Editing a minibinder against RraB

The target is the ribonuclease E inhibitor RraB from Caulobacteraceae, or possibly one domain of it.

Target sequence: MSVFELNADVLAKLAASGADMISVRPVDFSVVFPDQEAAEAFAFLVRAKGFTTSIRRGDEDTASWDVTATLPLSPTCEAITIVELELEGMANPYGGQTDGWGFMRTMASSNQNT

Starting minibinder: PSIVEALFEIFDKQEDEIFELLEDKDASLGDFYEEVKELMREYLPDVDEEEFEFYFDRVLSIMEAKFPQELAKKLN

Here is the predicted structure of the unmutated complex.
Amino acid sequence: MSVFELNADVLAKLAASGADMISVRPVDFSVVFPDQEAAEAFAFLVRAKGFTTSIRRGDEDTASWDVTATLPLSPTCEAITIVELELEGMANPYGGQTDGWGFMRTMASSNQNT
Amino acid sequence: PSIVEALFEIFDKQEDEIFELLEDKDASLGDFYEEVKELMREYLPDVDEEEFEFYFDRVLSIMEAKFPQELAKKLN
Repeated sequence: MSVFELNADVLAKLAASGADMISVRPVDFSVVFPDQEAAEAFAFLVRAKGFTTSIRRGDEDTASWDVTATLPLSPTCEAITIVELELEGMANPYGGQTDGWGFMRTMASSNQNT
Repeated sequence: PSIVEALFEIFDKQEDEIFELLEDKDASLGDFYEEVKELMREYLPDVDEEEFEFYFDRVLSIMEAKFPQELAKKLN
């Protein structure tokens, strides 16, 4: 199953659950790196392309570093897929890989914490 | 036609034209960007300006990642 088809599946499920699929909203794209210097270089590069970024240490034993690159867009399958392609291309020279995406749903329903 | 399919056609079928522009020492970086924009308008004639600019920015980022040595020569 292609990345486009996988994204279409996820988006169809979100739409079926009542999510707003039209409004522009911040969409978070996750990219993981083997070391901090790579993550920081990638974050600097994508900020020049209009993303905002945050960096978190992942698993301490694996030296994994997670960059969340956020871009305001309408979450269509086309837009998400092209941004993943963009981020994959920018991450590859630094040993990075894309690791999914998400956005905050309409706040009409809140998740319960237990 | 799907926007993603149109963009893949630009990357796959117009690669030779884009590469020729990158190799042209008389063509500036701005000339390259305008040629890419013209190609996109041919493949995406029904896309409004705001949506077009979004995809144009993405395409430029992808090409910069795909042709880093060629674009670096124009930045000198």

All structures and binding effects described here were computed, and none was measured.

The first candidate was S2N+A6R, and following these edits the target was predicted to be bound far better than by the starting design. The binder's Ser2, in the loop before helix 1, had only grazed target Glu78, whereas the larger Asn2 rested against both Glu78 and Phe4. Position 6, in helix 1, stayed off the target. Elsewhere, binder Phe54 picked up target Ile82 and Val83, while binder Leu7 left Ile82. Asn2 looked the likelier contributor, but neither edit was tested alone. Both were kept in the running best.

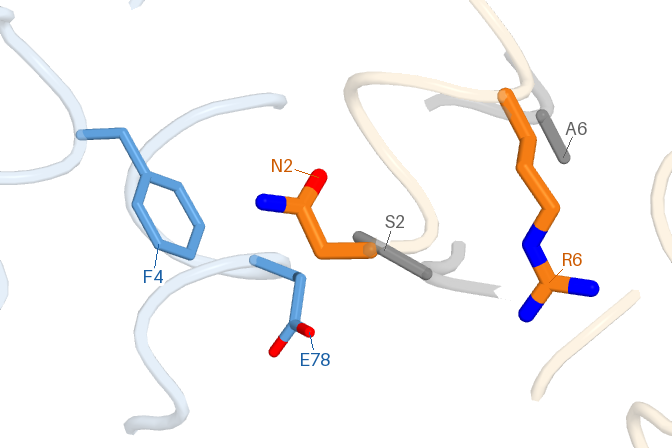
S2N+A6R near target Phe4 and Glu78, with old side chains in gray, new ones in orange and target residues in blue. These views use one predicted model apiece and draw its polar contacts as dashes; the text follows the consensus of the predictions, so the two can differ.

S61N was expected to improve binding. Like the serine before it, Asn61 in binder helix 3 lay against target Lys49 and Glu86 and hydrogen bonded to Glu86. Meanwhile, binder Phe54 lost Val83, and binder Arg58 lost its hydrogen bond to the Lys49 backbone. An amide may fit between these charged residues better than a short hydroxyl, though the contacts alone did not explain the gain. This became the running best.

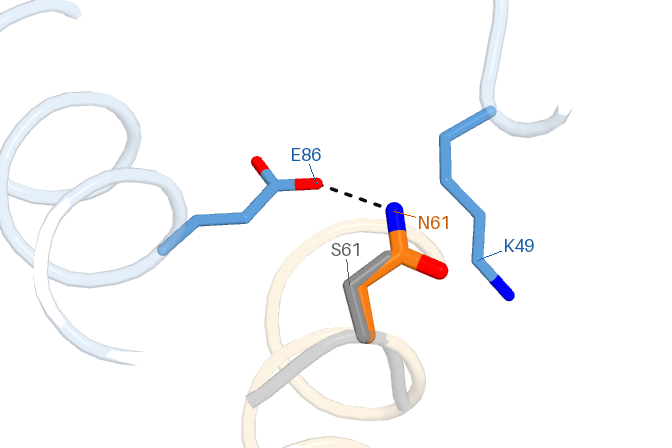
S61N beside target Lys49 and Glu86.

Put simply, E64L made the modelled binder stick to the target much less tightly. Glu64 in helix 3 had formed a salt bridge with target Lys49, and the uncharged leucine found no partner. Binder Asn61 also lost Lys49, and binder Val4 and Phe8 shifted from Thr81 and Leu85 toward Ile82. The charge pair probably helped hold the binder in register, and Glu64 stayed.

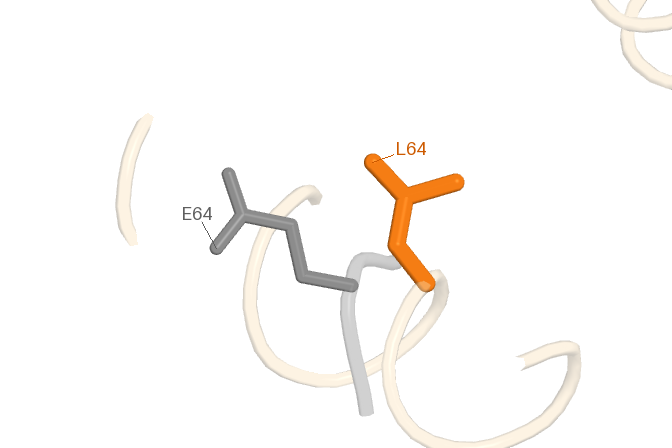
E64L with the old binder overlaid on the new pose and no target residue close enough to draw.

For I62V, the predicted effect was strongly unfavorable for binding. Ile62 in helix 3 had touched target Ile82, Leu85 and Glu86, but valine, one carbon smaller, kept only Glu86. Other contacts went too, including binder Tyr55's hydrogen bond to the backbone of target Ala79. Valine seemed too short to fill this largely hydrophobic spot, and the edit was dropped.

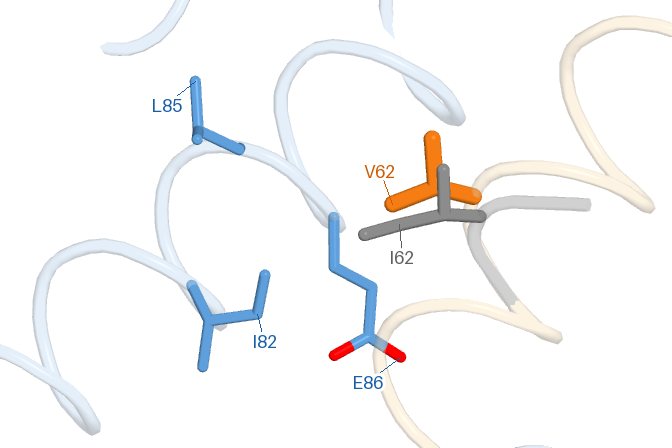
I62V with target Ile82, Leu85 and Glu86.

The computed outcome of E15R for engagement of the target was essentially no change. Neither side chain at this helix 1 position held a contact with the target, which presumably explains why a charge reversal mattered so little. The running best stood.

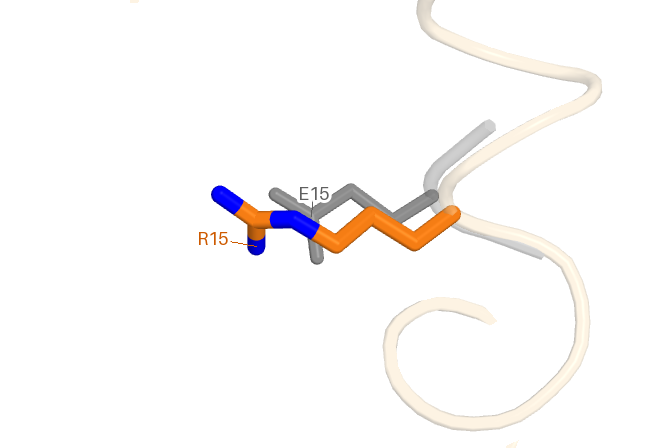
E15R, with no target residue near enough to show.

Relative to the running best, N2M seemed in the model to strongly disfavor complex formation. Methionine at the binder's N-terminal loop still reached target Phe4 but gave up Glu78. A compact polar amide may suit a site shared by a ring and a carboxylate better than a long, greasy chain. Asn2 was retained.

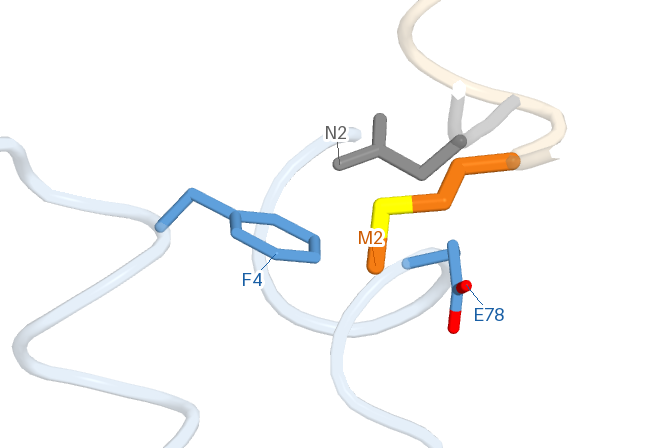
N2M next to target Phe4 and Glu78.

Following Y55F+K66Q+A72R, the target was predicted to be bound far worse than by the running best. In helix 3, Phe55 kept tyrosine's contacts with target Glu78, Ala79 and Ile82 but, lacking the hydroxyl, lost the hydrogen bond to the Ala79 backbone. Positions 66 in helix 3 and 72 in helix 4 had no lasting target contact before or after, yet binder Ala65 came away from target Gly89 and Met90. The loss could not be assigned to any one edit, and the set was discarded.

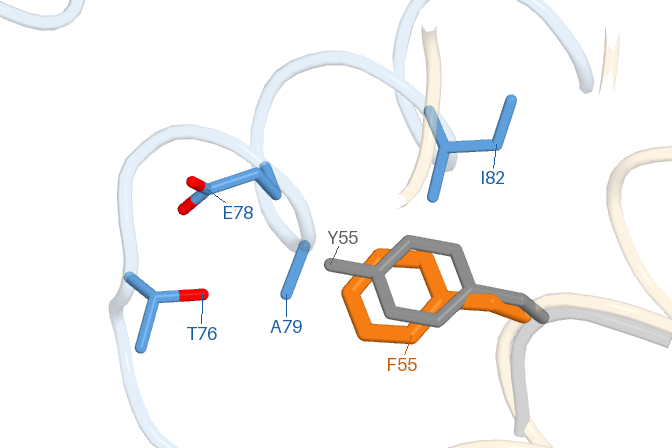
Y55F among target Thr76, Glu78, Ala79 and Ile82.

N2Y was expected to weaken binding greatly. Tyr2 made a backbone hydrogen bond with target Glu78 but no longer nestled against Phe4 and Glu78 as asparagine had. Taken with serine and methionine, this suggested that the loop position needed a side chain able to sit against both at once. The binder kept Asn2.

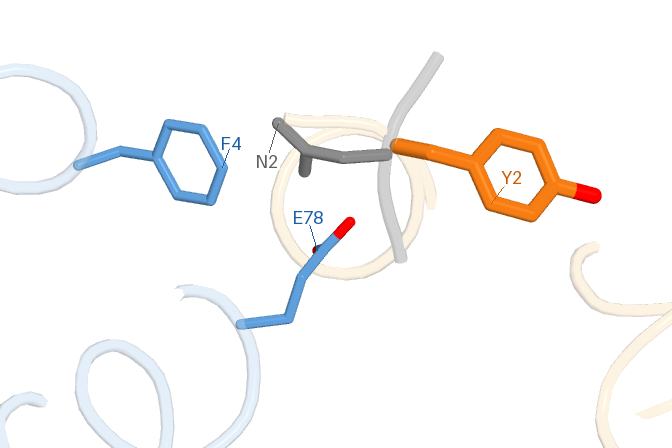
N2Y near target Phe4 and Glu78.

F8L+Y55P+E64P made the binder stick much less tightly in the prediction, which found no reliable bound arrangement. The edits removed the helix 1 ring that had met target Leu85, the tyrosine over Glu78, Ala79 and Ile82, and the salt bridge to Lys49. Proline also lacks the backbone NH that a helix relies on, so two of them could well have distorted helix 3. The individual effects could not be separated, and none of the edits was kept.

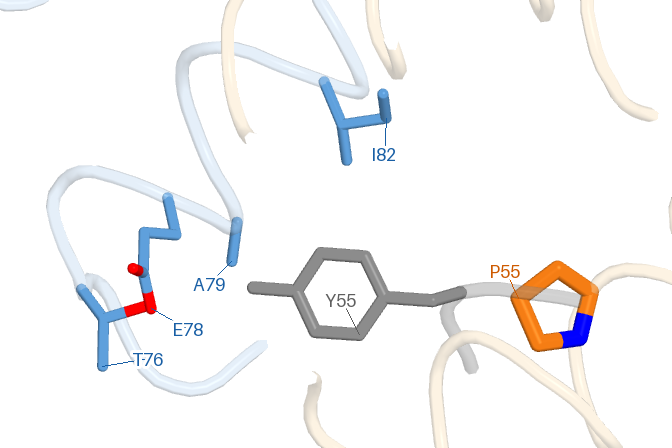
Y55P overlaid on the earlier design's pose, with target Thr76, Glu78, Ala79 and Ile82.

For F8Y, the computed effect was unfavorable for binding. The ring in binder helix 1 still touched target Leu85, and binder Val4 even gained target Phe4, so the contacts offered no clear explanation. A hydroxyl may be costly to bury beside a leucine. Phe8 remained.

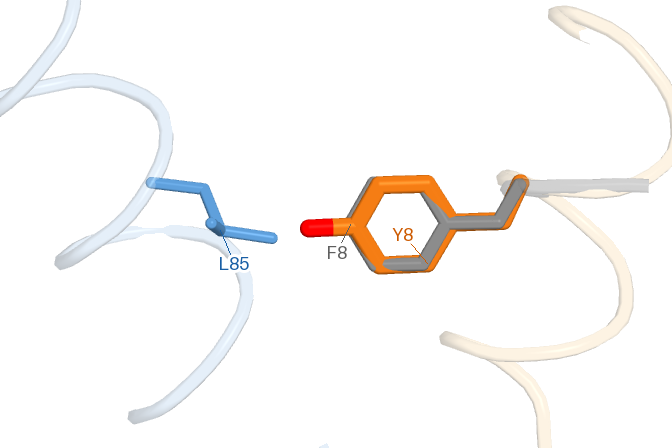
F8Y beside target Leu85.

The predicted outcome of F54I+Y55W+N61S for engagement of the target was a large loss, with no dependable placement of the binder. All three sites were in helix 3. Phe54 had reached target Leu73, in a strand, and Ala79, Tyr55 had covered Glu78, Ala79 and Ile82, and Asn61 had hydrogen bonded to Glu86. Earlier designs had docked with Ser61, so shrinking one ring while enlarging its neighbor was the more suspect change, although untested on its own. The running best was unchanged.

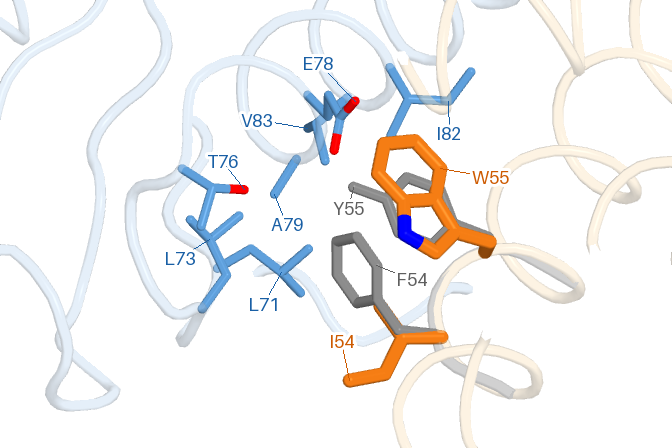
F54I and Y55W overlaid on the earlier design's pose, with target residues including Leu73, Glu78, Ala79 and Ile82.

Relative to the running best, Y33K+I62V seemed by computation to strongly disfavor complex formation. Position 33 in helix 2 was off the interface with either side chain. Val62 again lost target Ile82 and Leu85, and binder Asn2 slipped off Glu78. Since I62V alone had behaved much the same, it was probably enough to account for the result. The pair was set aside.

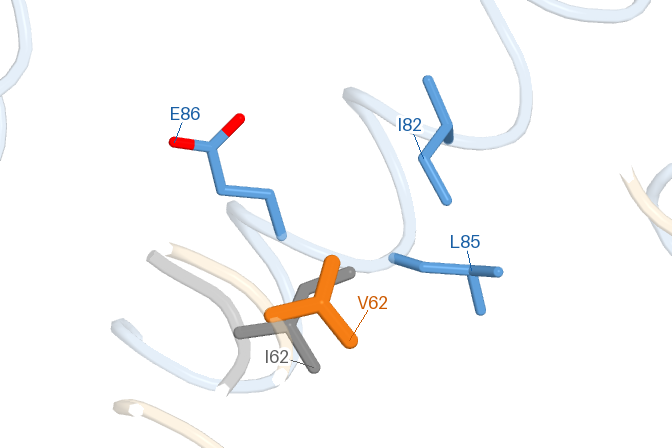
I62V facing target Ile82, Leu85 and Glu86.

Following A27L+I62V+E64L, the target was predicted to be bound worse than by the running best. Loop position 27 made no contact either way. Val62 held target Leu85 and Glu86 this time but still missed Ile82, and Leu64 again forfeited the Lys49 salt bridge. Binder Asp57 also came close to the like-charged Glu86. The drop was milder than for I62V or E64L alone, for reasons the contacts left unclear. These edits were not carried forward.

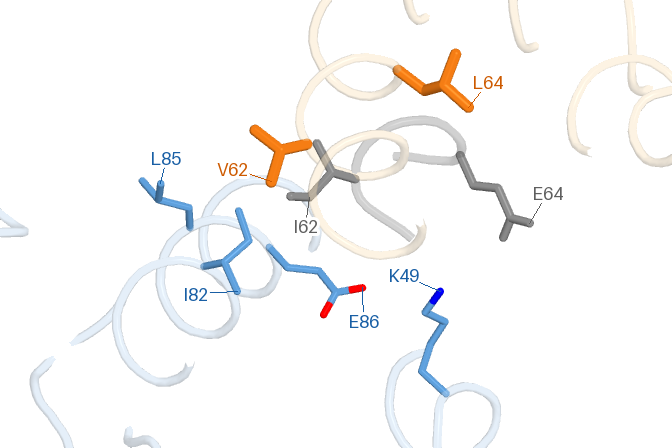
I62V and E64L with target Lys49, Ile82, Leu85 and Glu86.

I62K was expected to weaken binding severely, and no trustworthy complex emerged. Lysine might look like a partner for target Glu86, but this helix 3 position had also faced Ile82 and Leu85. Replacing a branched hydrocarbon with a flexible, charged chain probably spoiled that hydrophobic fit. Ile62 stayed.

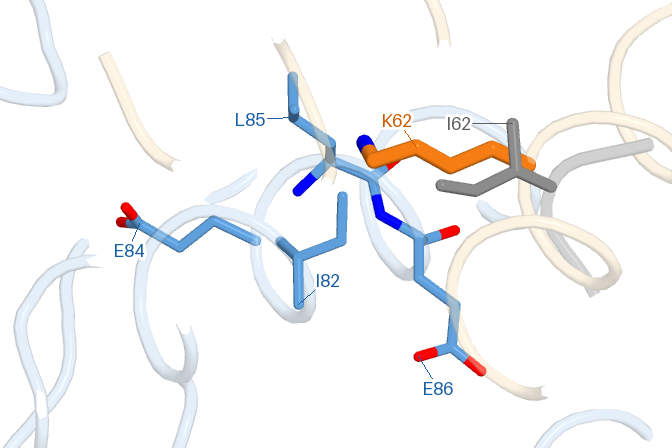
I62K overlaid on the earlier design's pose, with target Ile82, Glu84, Leu85 and Glu86.

With K13E, the modelled binder stuck to the target about as tightly as before. This was another charge reversal in helix 1 where neither side chain engaged the target. It did not displace the running best.

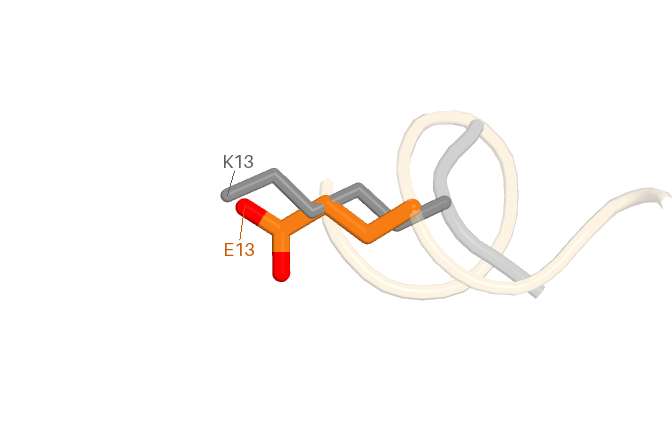
K13E, with no target residue within drawing range.

For Y55H+A65W, the predicted effect was heavily unfavorable for binding, and the binder's position could not be resolved with confidence. Histidine put a smaller, more polar ring where tyrosine had met target Ala79 and Ile82. Further along helix 3, Ala65 had sat against target Gly89 and Met90, a close approach that probably left little room for tryptophan. Either edit could have been responsible, and both were dropped.

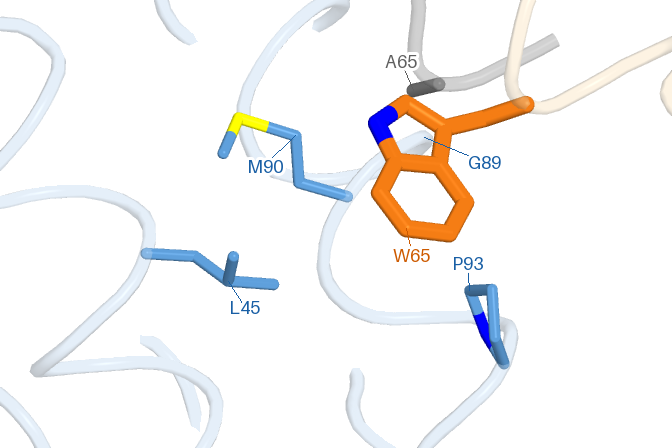
A65W with target Leu45, Gly89, Met90 and Pro93.

The computed outcome of K25E+Y33K+Y55F for engagement of the target was an improvement. Loop position 25 and helix 2 position 33 stayed clear of the target. Phe55 kept Glu78, Ala79 and Ile82 while again giving up the hydrogen bond to Ala79. That bond was evidently dispensable here, so its absence need not have caused the loss with Y55F+K66Q+A72R. The contacts did not explain the gain, and no single edit could be credited. All three were kept.

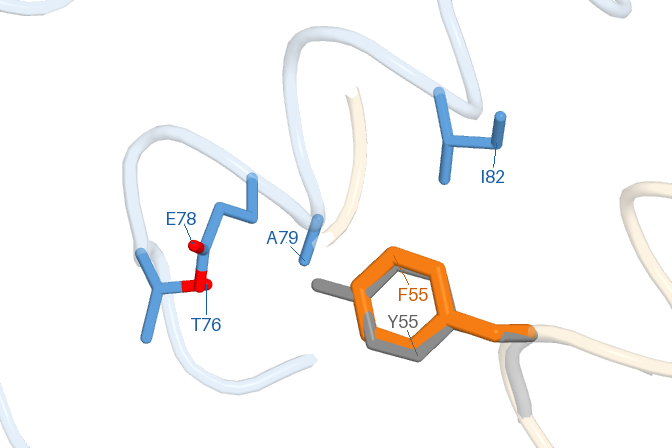
Y55F against target Thr76, Glu78, Ala79 and Ile82.

That candidate was the best overall. It carried S2N+A6R+K25E+Y33K+Y55F+S61N, had a confidently modelled interface, and was predicted to bind far better than the start.

Final minibinder: PNIVERLFEIFDKQEDEIFELLEDEDASLGDFKEEVKELMREYLPDVDEEEFEFFFDRVLNIMEAKFPQELAKKLN

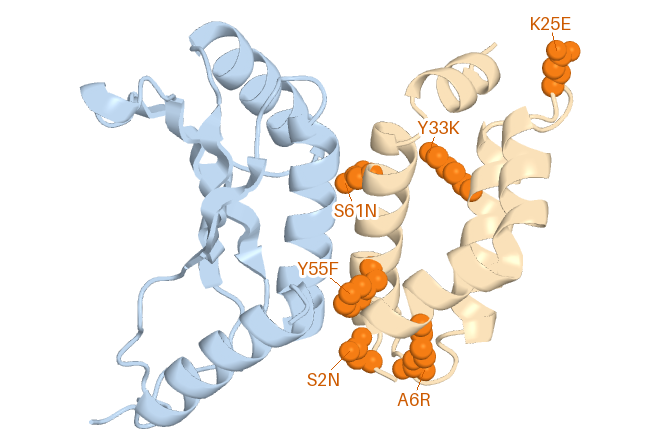
The whole final complex, with the target in pale blue, the binder in pale orange and side chains that differ from the start as orange spheres.

For this target, the predictions favored hydrophobic cover along the helix running from Glu78 to Met90, supplied mainly by binder helix 3. That meant Phe54 against target Leu73, Ala79 and Ile82, a phenylalanine or tyrosine ring at 55, a full-sized isoleucine at 62 over Ile82 and Leu85, and probably a small residue at 65 opposite Gly89 and Met90. From the binder's N-terminal end, they favored Asn2 against target Phe4 and Glu78, Ile3 and Val4 beside Glu78, and a nonpolar Phe8 on Leu85. On the polar flank, the best design paired binder Arg58 and Asn61 with target Glu86, and binder Glu64 with target Lys49.

The predictions argued against shortening or charging position 62, replacing the acid at 64 with leucine, putting methionine or tyrosine at 2, and adding a hydroxyl at 8. Prolines in helix 3 and tryptophan at 55 or 65 also looked risky, though they were tried only alongside other edits. Charge reversals at 13 and 15, off the interface, made little predicted difference.